Target, an RNA-binding S4 domain-containing protein from Hyphomicrobiales: MPGTAPPPAGPEPARQRLDKWLWFTRVVKTRSLAARLVTEGHVRVNSVRVETAAKAVKPGDVVTVALERHVRVLKVLSSGERRGPAPEARTLYEDLAPRPAATPGDDAGEGPDDEAEADGTED

Starting nanobody: QVQLVESGGGLVQAGGSLRLSCAASGATYSVELTTWFRQAPGKEREFVAAVYADDGETTYLPSVKGRFTISRDNAKNTVYLQMSSLKPEDTAVYYCGGLYRDLSGSGEYDFYWGQGTQVTVSS

Computed backbone of the complex, before any changes:
């Protein structure tokens, strides 16, 4: 049941580059920061350090991110299609390490984007 | 289920030291990552330190790096946070948390928190 992926009906968008996923989830503000965190060894997938930003993640993977001021532990629920507003970004993951009385904004990103509404049209 | 119990908090003068302990119980899980977080009154919760069980690698909040040391005693299933050169701004409730993998065959990850231990640093 858990850990067994059913066959999808169409193309497989379930896998997504780690750097893009970290950006879409609002774990970080920019895609280049996401890539740098990965290449500098600050990200693990299923407890294994990943240093390749293009490494694919898929639903069920657990991503651990050591950020400058905190560590995030996120279970991947789906790929993203864009960097949407924080409520949309939160649908992409389950936060396994929520802090007591979580503070909005900290979980979805490290602050507002340049224009969160505009991010819905990038790429 | 995993239960985490912190201990070792208390009142200490600035410049002093404390060692916090996080003892885990739960026979059907393996630890993947142990963390310490803290929350001061009126402040955001913040990450303090983490240690990975597989290779012992550590990550620290920059403001505590060099002053705090996280370590693990596998035989006692206990993680320590040795705090030195304490400052009034270190005053907070300290929480341990841990990412655990279910050994019963499912392989699922879950995150558990302790109840917290108060650290007060007087100037």
């Amino acid at each position: 049941m858990p850990g067994t992926a059913p066959p999808p009906a169409g193309p497989e968008p379930a896998r997504q580059r780690l750097d893009k996923w970290l950006w879409f989830t609002r774990v970080v503000k920019t895609r280049s920061l996401a890539a740098r965190l990965v290449t500098e060894g600050h990200v693990r997938v299923n407890s294994v350090r990943v240093e390749t930003a293009a490494k694919a993640v898929k639903p069920g993977d657990v991503v651990t991110v050591a950020l400058e001021r905190h560590v995030r532990v996120l279970k991947v629920l789906s790929s993203g299609e864009r960097r949407g507003p924080a409520p949309e970004a939160r649908t992409l993951y389950e936060d396994l390490a929520p802090r007591p009385a979580a503070t909005p904004g900290d979980d979805a990103g490290e602050g507002p984007d340049d224009e969160a509404e505009a991010d819905g049209t990038e790429d | 289920q995993v239960q985490l119990v912190e201990s070792g908090g208390g009142l200490v003068q600035a410049g002093g030291s404390l060692r916090l302990s996080c003892a885990a119980s739960g026979a059907t899980y393996s630890v993947e990552l142990t963390t310490w977080f803290r929350q001061a009154p009126g402040k955001e919760r913040e990450f303090v330190a983490a240690v990975y069980a597989d290779d012992g690698e550590t990550t620290y909040l920059p403001s505590v790096k060099g002053r705090f040391t996280i370590s693990r005693d596998n035989a006692k299933n206990t993680v320590y946070l040795q705090m030195s050169s304490l400052k009034p701004e270190d005053t907070a409730v300290y929480y341990c948390g841990g990412l655990y993998r279910d050994l019963s065959g499912s392989g699922e990850y879950d995150f558990y928190w302790g109840q917290g231990t108060q650290v007060t640093v007087s100037s």

The site lay across the target's strands and their neighbouring loops. One side was polar and basic, with Arg44 and Arg49 near His42, Asn46 and Ser47. Beside it, Val62, Thr64, Ala66, Val71 and Val73 formed a largely nonpolar strand surface, bordered by loops carrying Arg69 and His70, and Leu96, Ala97 and Pro98. The starting nanobody met the site with all three CDRs and part of its framework. I number both chains sequentially, without an antibody scheme, and call the best design at each stage the parent sequence. All structures and effects came from computation, and none was measured experimentally.

The first design carried Glu57Arg in CDR2, and its predicted effect was positive. The glutamate had formed salt bridges with the target's Arg44 and Arg49. The arginine instead hydrogen-bonded to the backbone of target Gly41 and lay against Arg49, despite their like charges. Elsewhere, binder Phe37, Thr59 and Pro62 came into contact with target Pro98, Val71 and Arg69, respectively. The new hydrogen bond and broader packing presumably outweighed the electrostatic cost. This became the parent sequence.

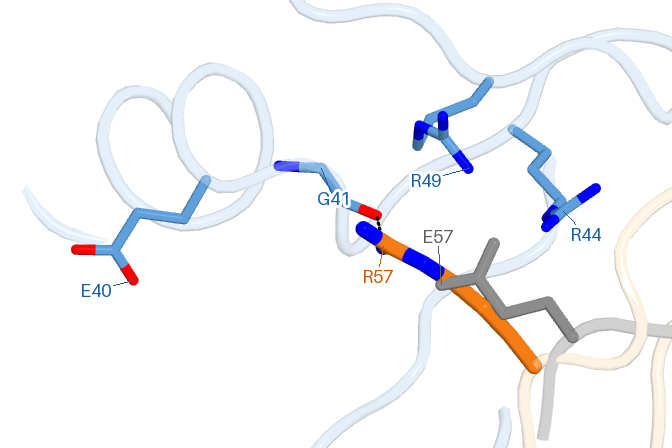
Glu57Arg, with the old side chain in gray, the new one in orange, and target Glu40, Gly41, Arg44 and Arg49 in blue. Dashes in these pictures mark polar contacts in a single prediction; the description keeps to bonds found in a majority of the models.

Asp54Asn, in the same loop, had a negative predicted effect. The aspartate's salt bridge with target Arg44 gave way to hydrogen bonds with that arginine and the backbone of Ser47, while binder Arg57 lost its bond to target Gly41. Asparagine is nearly the same shape as aspartate, so the charge was probably what mattered. Asp54 stayed.

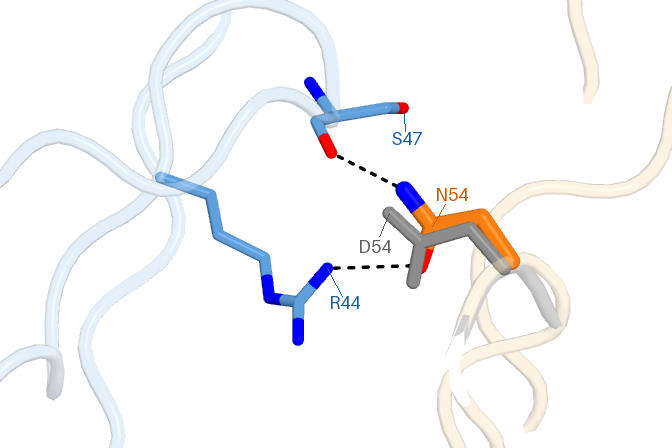
Asp54Asn beside the target's Arg44 and Ser47.

The next design combined Tyr109Phe and Phe111Ala in CDR3, and the prediction was negative. Phe109 still rested on target Asn46 and Val62, but it lacked the tyrosine's hydrogen bond to the Asn46 backbone. Ala111 reached only Leu96 on the target, where the phenylalanine had also covered Val73 and Ala97, and binder Thr59 came away from target Val71. Either the missing hydroxyl or the reduced nonpolar cover could have been responsible, and neither mutation was kept.

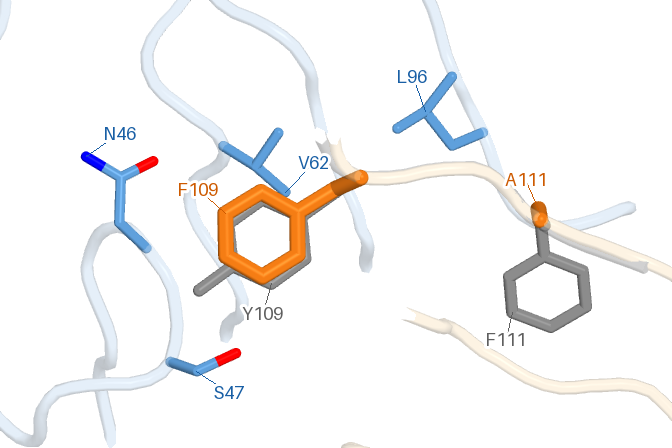
Tyr109Phe and Phe111Ala with target Asn46, Ser47, Val62 and Leu96, the old binder superimposed on the new pose.

For Leu33Tyr in CDR1, the predicted effect was negative. The leucine had only grazed target Thr64, Val71 and Val73. The tyrosine hydrogen-bonded to the backbone of target Leu96 and leaned on Ala97 and Pro98, but the nanobody now sat differently. I suspect the larger ring did not fit over the strands in the parent arrangement, so its new contacts came at the price of a less favorable pose. The leucine was retained.

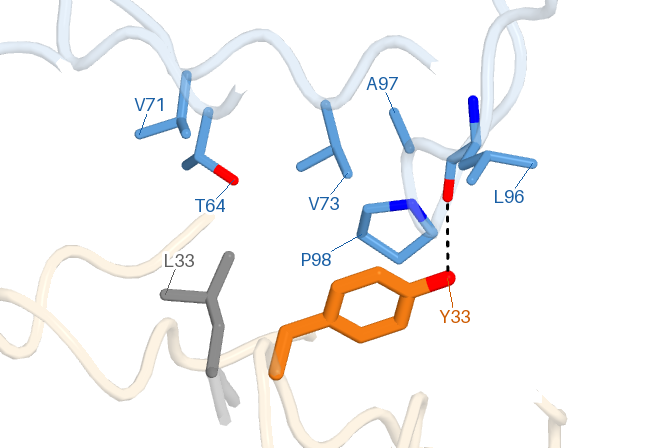
Leu33Tyr among target Thr64, Val71, Val73, Leu96, Ala97 and Pro98.

Tyr52Ser in CDR2 produced a strongly negative predicted effect and was dropped. The tyrosine had lain against target Arg44 and Thr64, whereas the serine design could not be placed reliably on the target. An aromatic ring offers a broad face to an arginine and the adjoining strand surface, and serine was probably too small to replace it.

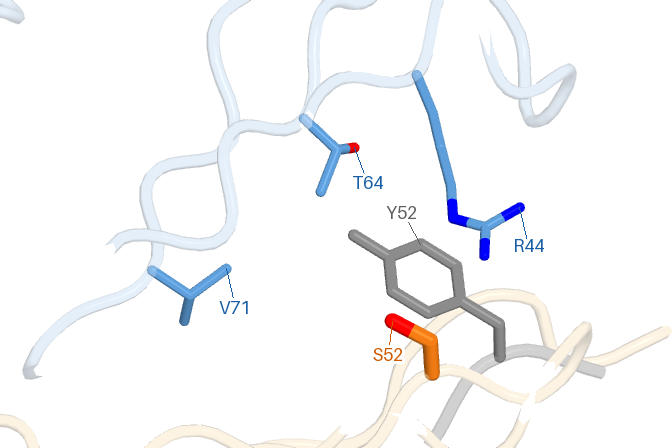
Tyr52Ser with the target's Arg44, Thr64 and Val71.

Leu33Gln and Asp55Asn were made together, with a negative predicted effect. Gln33 gained a hydrogen bond to target Thr64, but Asn55 made no lasting contact, whereas the aspartate had formed salt bridges with target Arg44 and Arg49. The binder's framework picked up a salt bridge from Glu44 to target Arg99, along with packing against target Pro100 and Arg69. Meanwhile binder Phe37, Tyr52 and Thr59 lost touch with target Pro98, Thr64 and Val71, respectively. The missing charge was a plausible cause, although this design could not separate the mutations. Both were discarded.

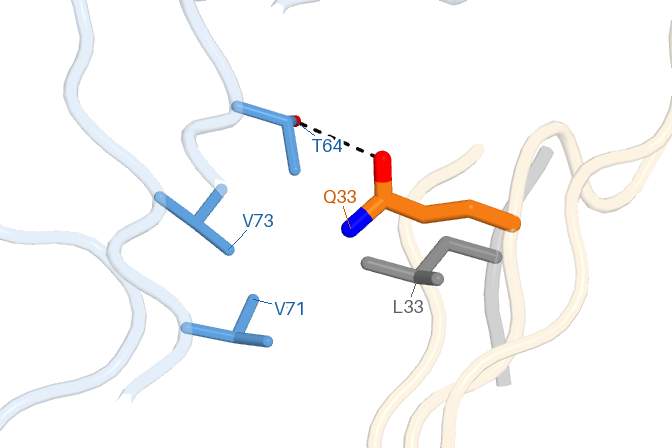
Leu33Gln near target Thr64, Val71 and Val73.

With Asp55Phe alone, the prediction was strongly negative. The mutation put a bulky, uncharged ring where a carboxylate had paired with target Arg44 and Arg49. No dependable model of the complex emerged, so I could only infer that losing those salt bridges had undermined the pose.

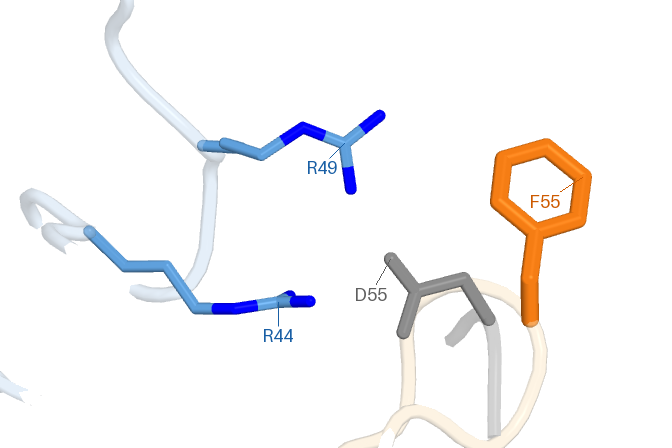
Asp55Phe laid onto the parent's pose, with target Arg44 and Arg49.

Asp55Gln had a large negative predicted effect. Here too the nanobody's placement was uncertain. Glutamine can accept hydrogen bonds but cannot offset the charge of target Arg44 and Arg49, which suggested that polarity alone was insufficient. The parent sequence still carried only Glu57Arg.

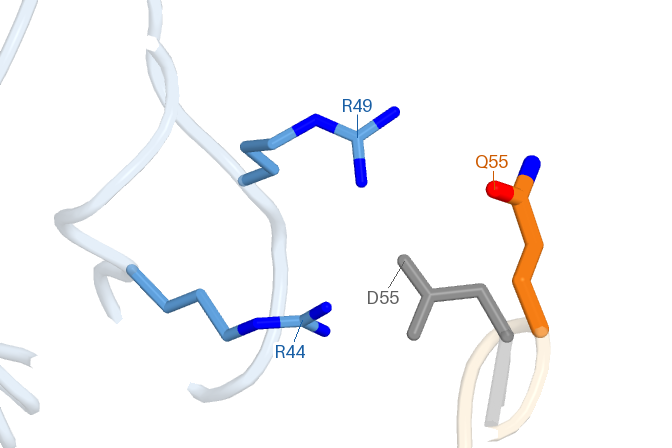
Asp55Gln superimposed on the parent's pose, next to target Arg44 and Arg49.

Next came Tyr52Phe, whose predicted effect was positive. Without its hydroxyl, the ring kept its contacts with target Arg44 and Thr64 and extended them to Ala66 and Val71. Binder Arg57 also gained a hydrogen bond and packing with target His42, although binder Phe111 slipped off target Val73. Taken with the serine result, this suggested that the ring was the useful part of the tyrosine, and that a fully nonpolar one settled better onto the strands. Phe52 joined Arg57 in the parent sequence.

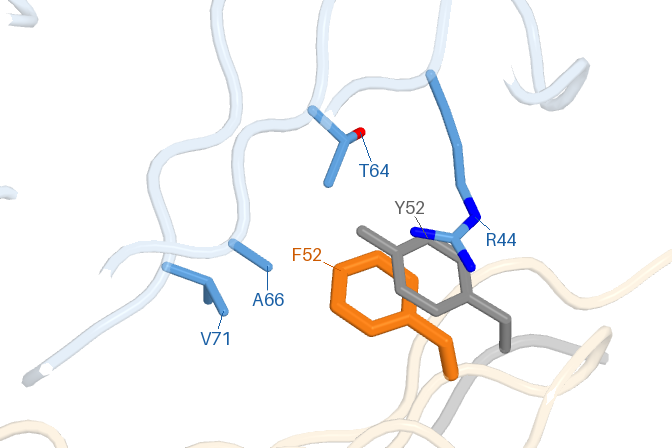
Tyr52Phe with target Arg44, Thr64, Ala66 and Val71.

The predicted effect of Phe111Ile in CDR3 was strongly negative. The phenylalanine had touched target Leu96 and Ala97, and the isoleucine kept only Leu96. A shorter, beta-branched side chain may have been unable to lie along this loop as the flat ring did, though the modest change in contacts did not explain the size of the effect. Phe111 was kept.

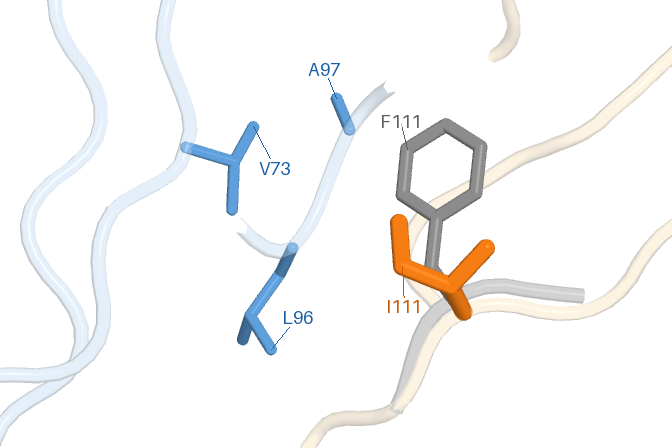
Phe111Ile beside the target's Val73, Leu96 and Ala97.

Asp55Ala gave a strongly negative prediction. The aspartate had been salt-bridged to target Arg44 and Arg49 and had also rested against the latter, while alanine held no persistent contact. Nearby, binder Phe52 lost its packing with target Val71, as did binder Arg57 with target His42. Since alanine adds no bulk, the result pointed to the missing carboxylate, which may also have steadied the rest of CDR2.

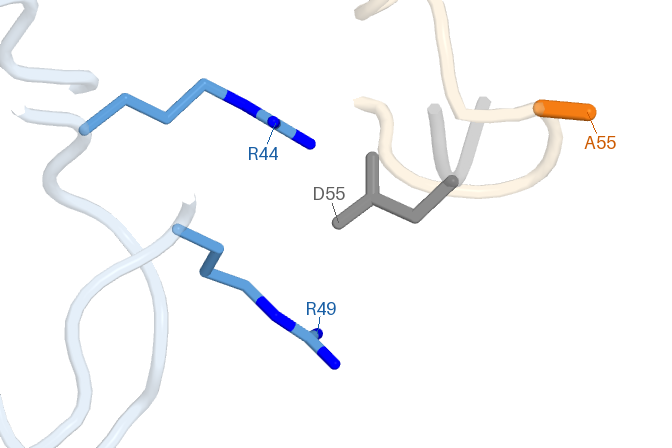
Asp55Ala with target Arg44 and Arg49.

When Asp54Tyr was tried, the predicted effect was large and negative. The aspartate had paired with target Arg44, and the tyrosine design yielded no trustworthy arrangement from which to read new contacts. It fared worse against its parent than the asparagine design had, perhaps because it added bulk as well as removing the charge.

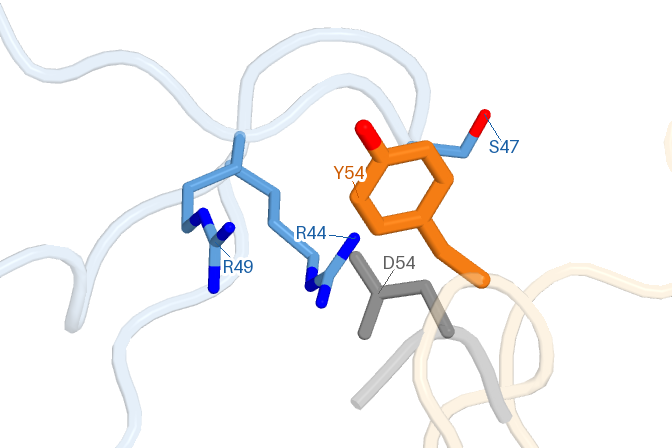
Asp54Tyr near target Arg44, Ser47 and Arg49.

A design pairing Glu32Tyr in CDR1 with Asp55Glu in CDR2 came out strongly negative in the prediction. In the parent, Glu32 had lain against target Arg44 and Ser47 and hydrogen-bonded to Thr64, while Asp55 engaged target Arg44 and Arg49. Both mutations thus put larger side chains around the same arginine. The complex could not be modelled with confidence, and neither mutation could be singled out.

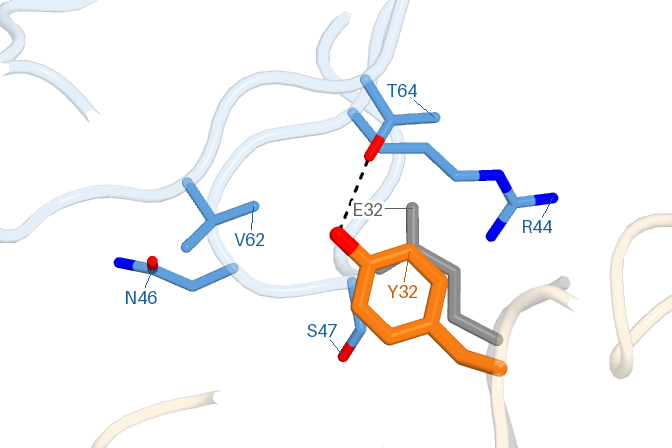
Glu32Tyr with target Arg44, Asn46, Ser47, Val62 and Thr64.

For Asp55Leu, the predicted effect was strongly negative. Leucine branches as aspartate does, but it merely brushed target Arg49 and could form no salt bridges. Binder Asp54 picked up a salt bridge to that arginine and binder Leu99 reached target Val62, while binder Arg57 lost its hydrogen bond to target Gly41. Apparently neither a similar shape nor help from the neighbouring acid could replace the charge at position 55.

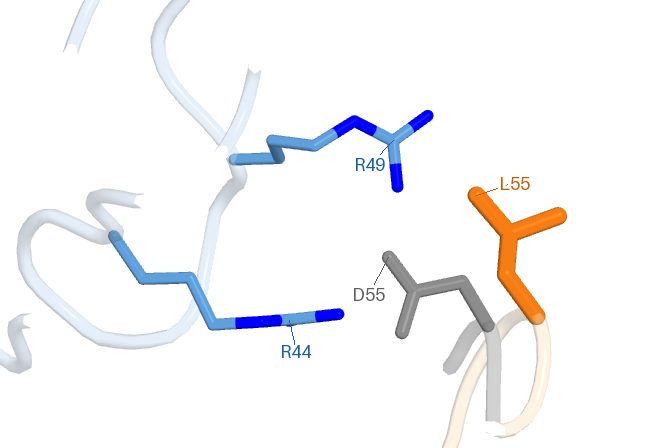
Asp55Leu alongside the target's Arg44 and Arg49.

Asp55Glu was then made by itself, and it had a large negative predicted effect. The glutamate kept a salt bridge with target Arg49, but lost the packing against it and the bridge to Arg44. With the charge unchanged, geometry was the likely explanation: an extra methylene seemed to carry the carboxylate away from the spot where it could serve both arginines. The parent sequence remained the one with Arg57 and Phe52.

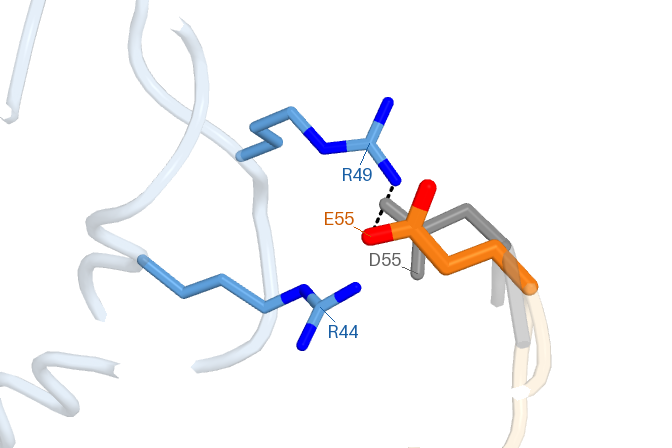
Asp55Glu with target Arg44 and Arg49.

Glu32Gln in CDR1 and Tyr109Leu in CDR3 together had a positive predicted effect. Gln32 gave up the glutamate's contacts with target Arg44 and Thr64, staying against Ser47 and hydrogen-bonding to it. Leu109 preserved the tyrosine's packing with target Asn46, Ser47 and Val62, without its hydrogen bonds to Ser47 and the Asn46 backbone. Binder Arg101 now bonded to that backbone, and binder Leu99 and Phe111 reached target Val62 and Val73, respectively, though binder Arg57 no longer packed against target His42. The smaller leucine may have let CDR3 settle closer to the strands, but the gain could not be assigned to either mutation. Both entered the parent sequence.

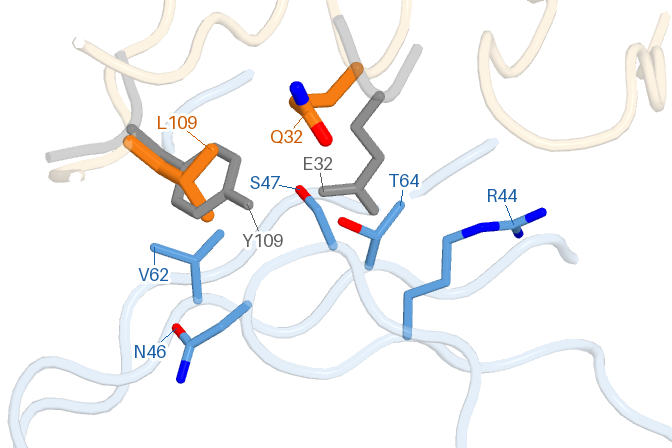
Glu32Gln and Tyr109Leu with target Arg44, Asn46, Ser47, Val62 and Thr64.

With Arg101Lys and Leu109His, both in CDR3, the predicted effect was essentially neutral. Lys101 lost the arginine's hydrogen bond to the backbone of target Asn46 and found no stable partner. His109 bonded to that backbone and to target Ser47, while still packing against Asn46 and Val62. The loss at one position may have been offset at the other, and the parent sequence was left as it was.

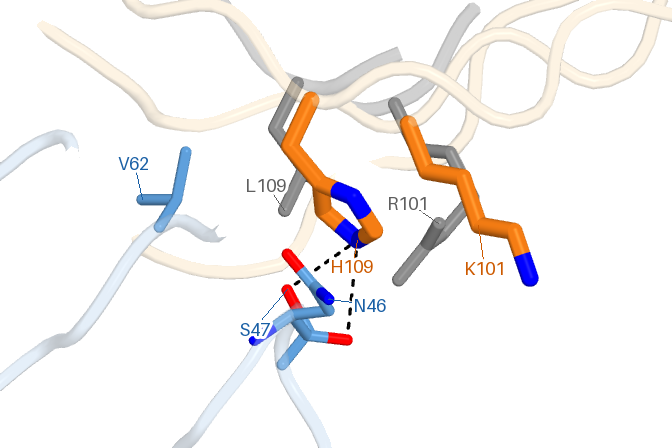
Arg101Lys and Leu109His beside target Asn46, Ser47 and Val62.

Asp55Ala, repeated on the parent that now carried Gln32 and Leu109, had a strongly negative predicted effect. The salt bridges to target Arg44 and Arg49 disappeared, and alanine supplied no consistent contact in their place. The changes in CDR1 and CDR3 had evidently not relieved the dependence on this aspartate.

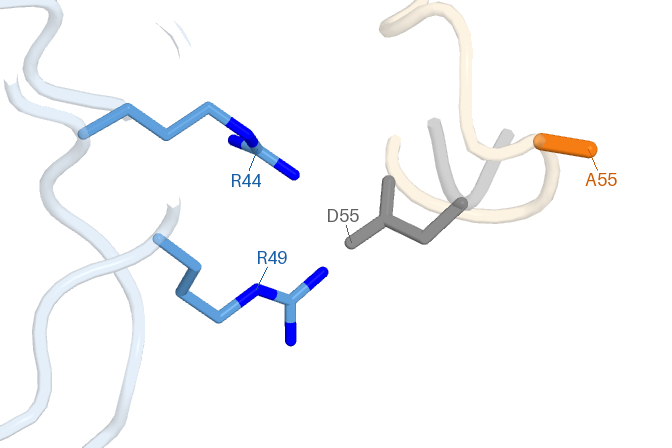
Asp55Ala next to the target's Arg44 and Arg49.

The best design overall carried Glu32Gln, Tyr52Phe, Glu57Arg and Tyr109Leu. Their combined predicted effect relative to the start was strongly positive, and the interface was modelled with confidence.

Final nanobody: QVQLVESGGGLVQAGGSLRLSCAASGATYSVQLTTWFRQAPGKEREFVAAVFADDGRTTYLPSVKGRFTISRDNAKNTVYLQMSSLKPEDTAVYYCGGLYRDLSGSGELDFYWGQGTQVTVSS

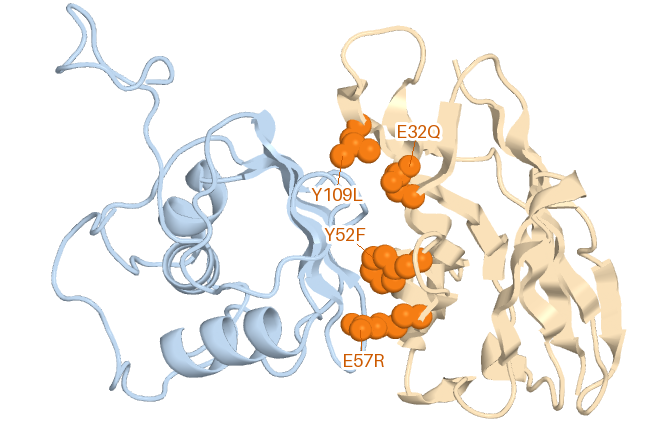
The whole final complex, with the target in pale blue, the binder in pale orange and the side chains that differ from the start as orange spheres.

What the predictions favored most clearly was a pair of short acidic side chains in CDR2, with Asp54 facing target Arg44 and Asp55 engaging both Arg44 and Arg49. Every design that replaced either did worse, even with glutamate at 55. That preference for acid did not extend to binder position 57, where an arginine reaching target Gly41 and His42 was preferred to glutamate.

Over the nonpolar surface, the predictions favored phenylalanine at binder position 52, spanning target Arg44, Thor64, Ala66 and Val71, and at 111, against target Val73, Leu96 and Ala97. Binder Leu99 and framework residues such as Phe37, Phe47 and Trp113 added packing, though none was mutated. The target's Asn46 and Ser47 edge was more accommodating: alongside binder Gln32, either Leu109 with Arg101 or His109 with Lys101 served, each pairing supplying packing and a hydrogen bond to the target backbone. The changes to avoid, by these predictions, were altering the charge or reach of the CDR2 aspartates, removing the ring at 52 or 111, and putting a bulky tyrosine in place of Leu33.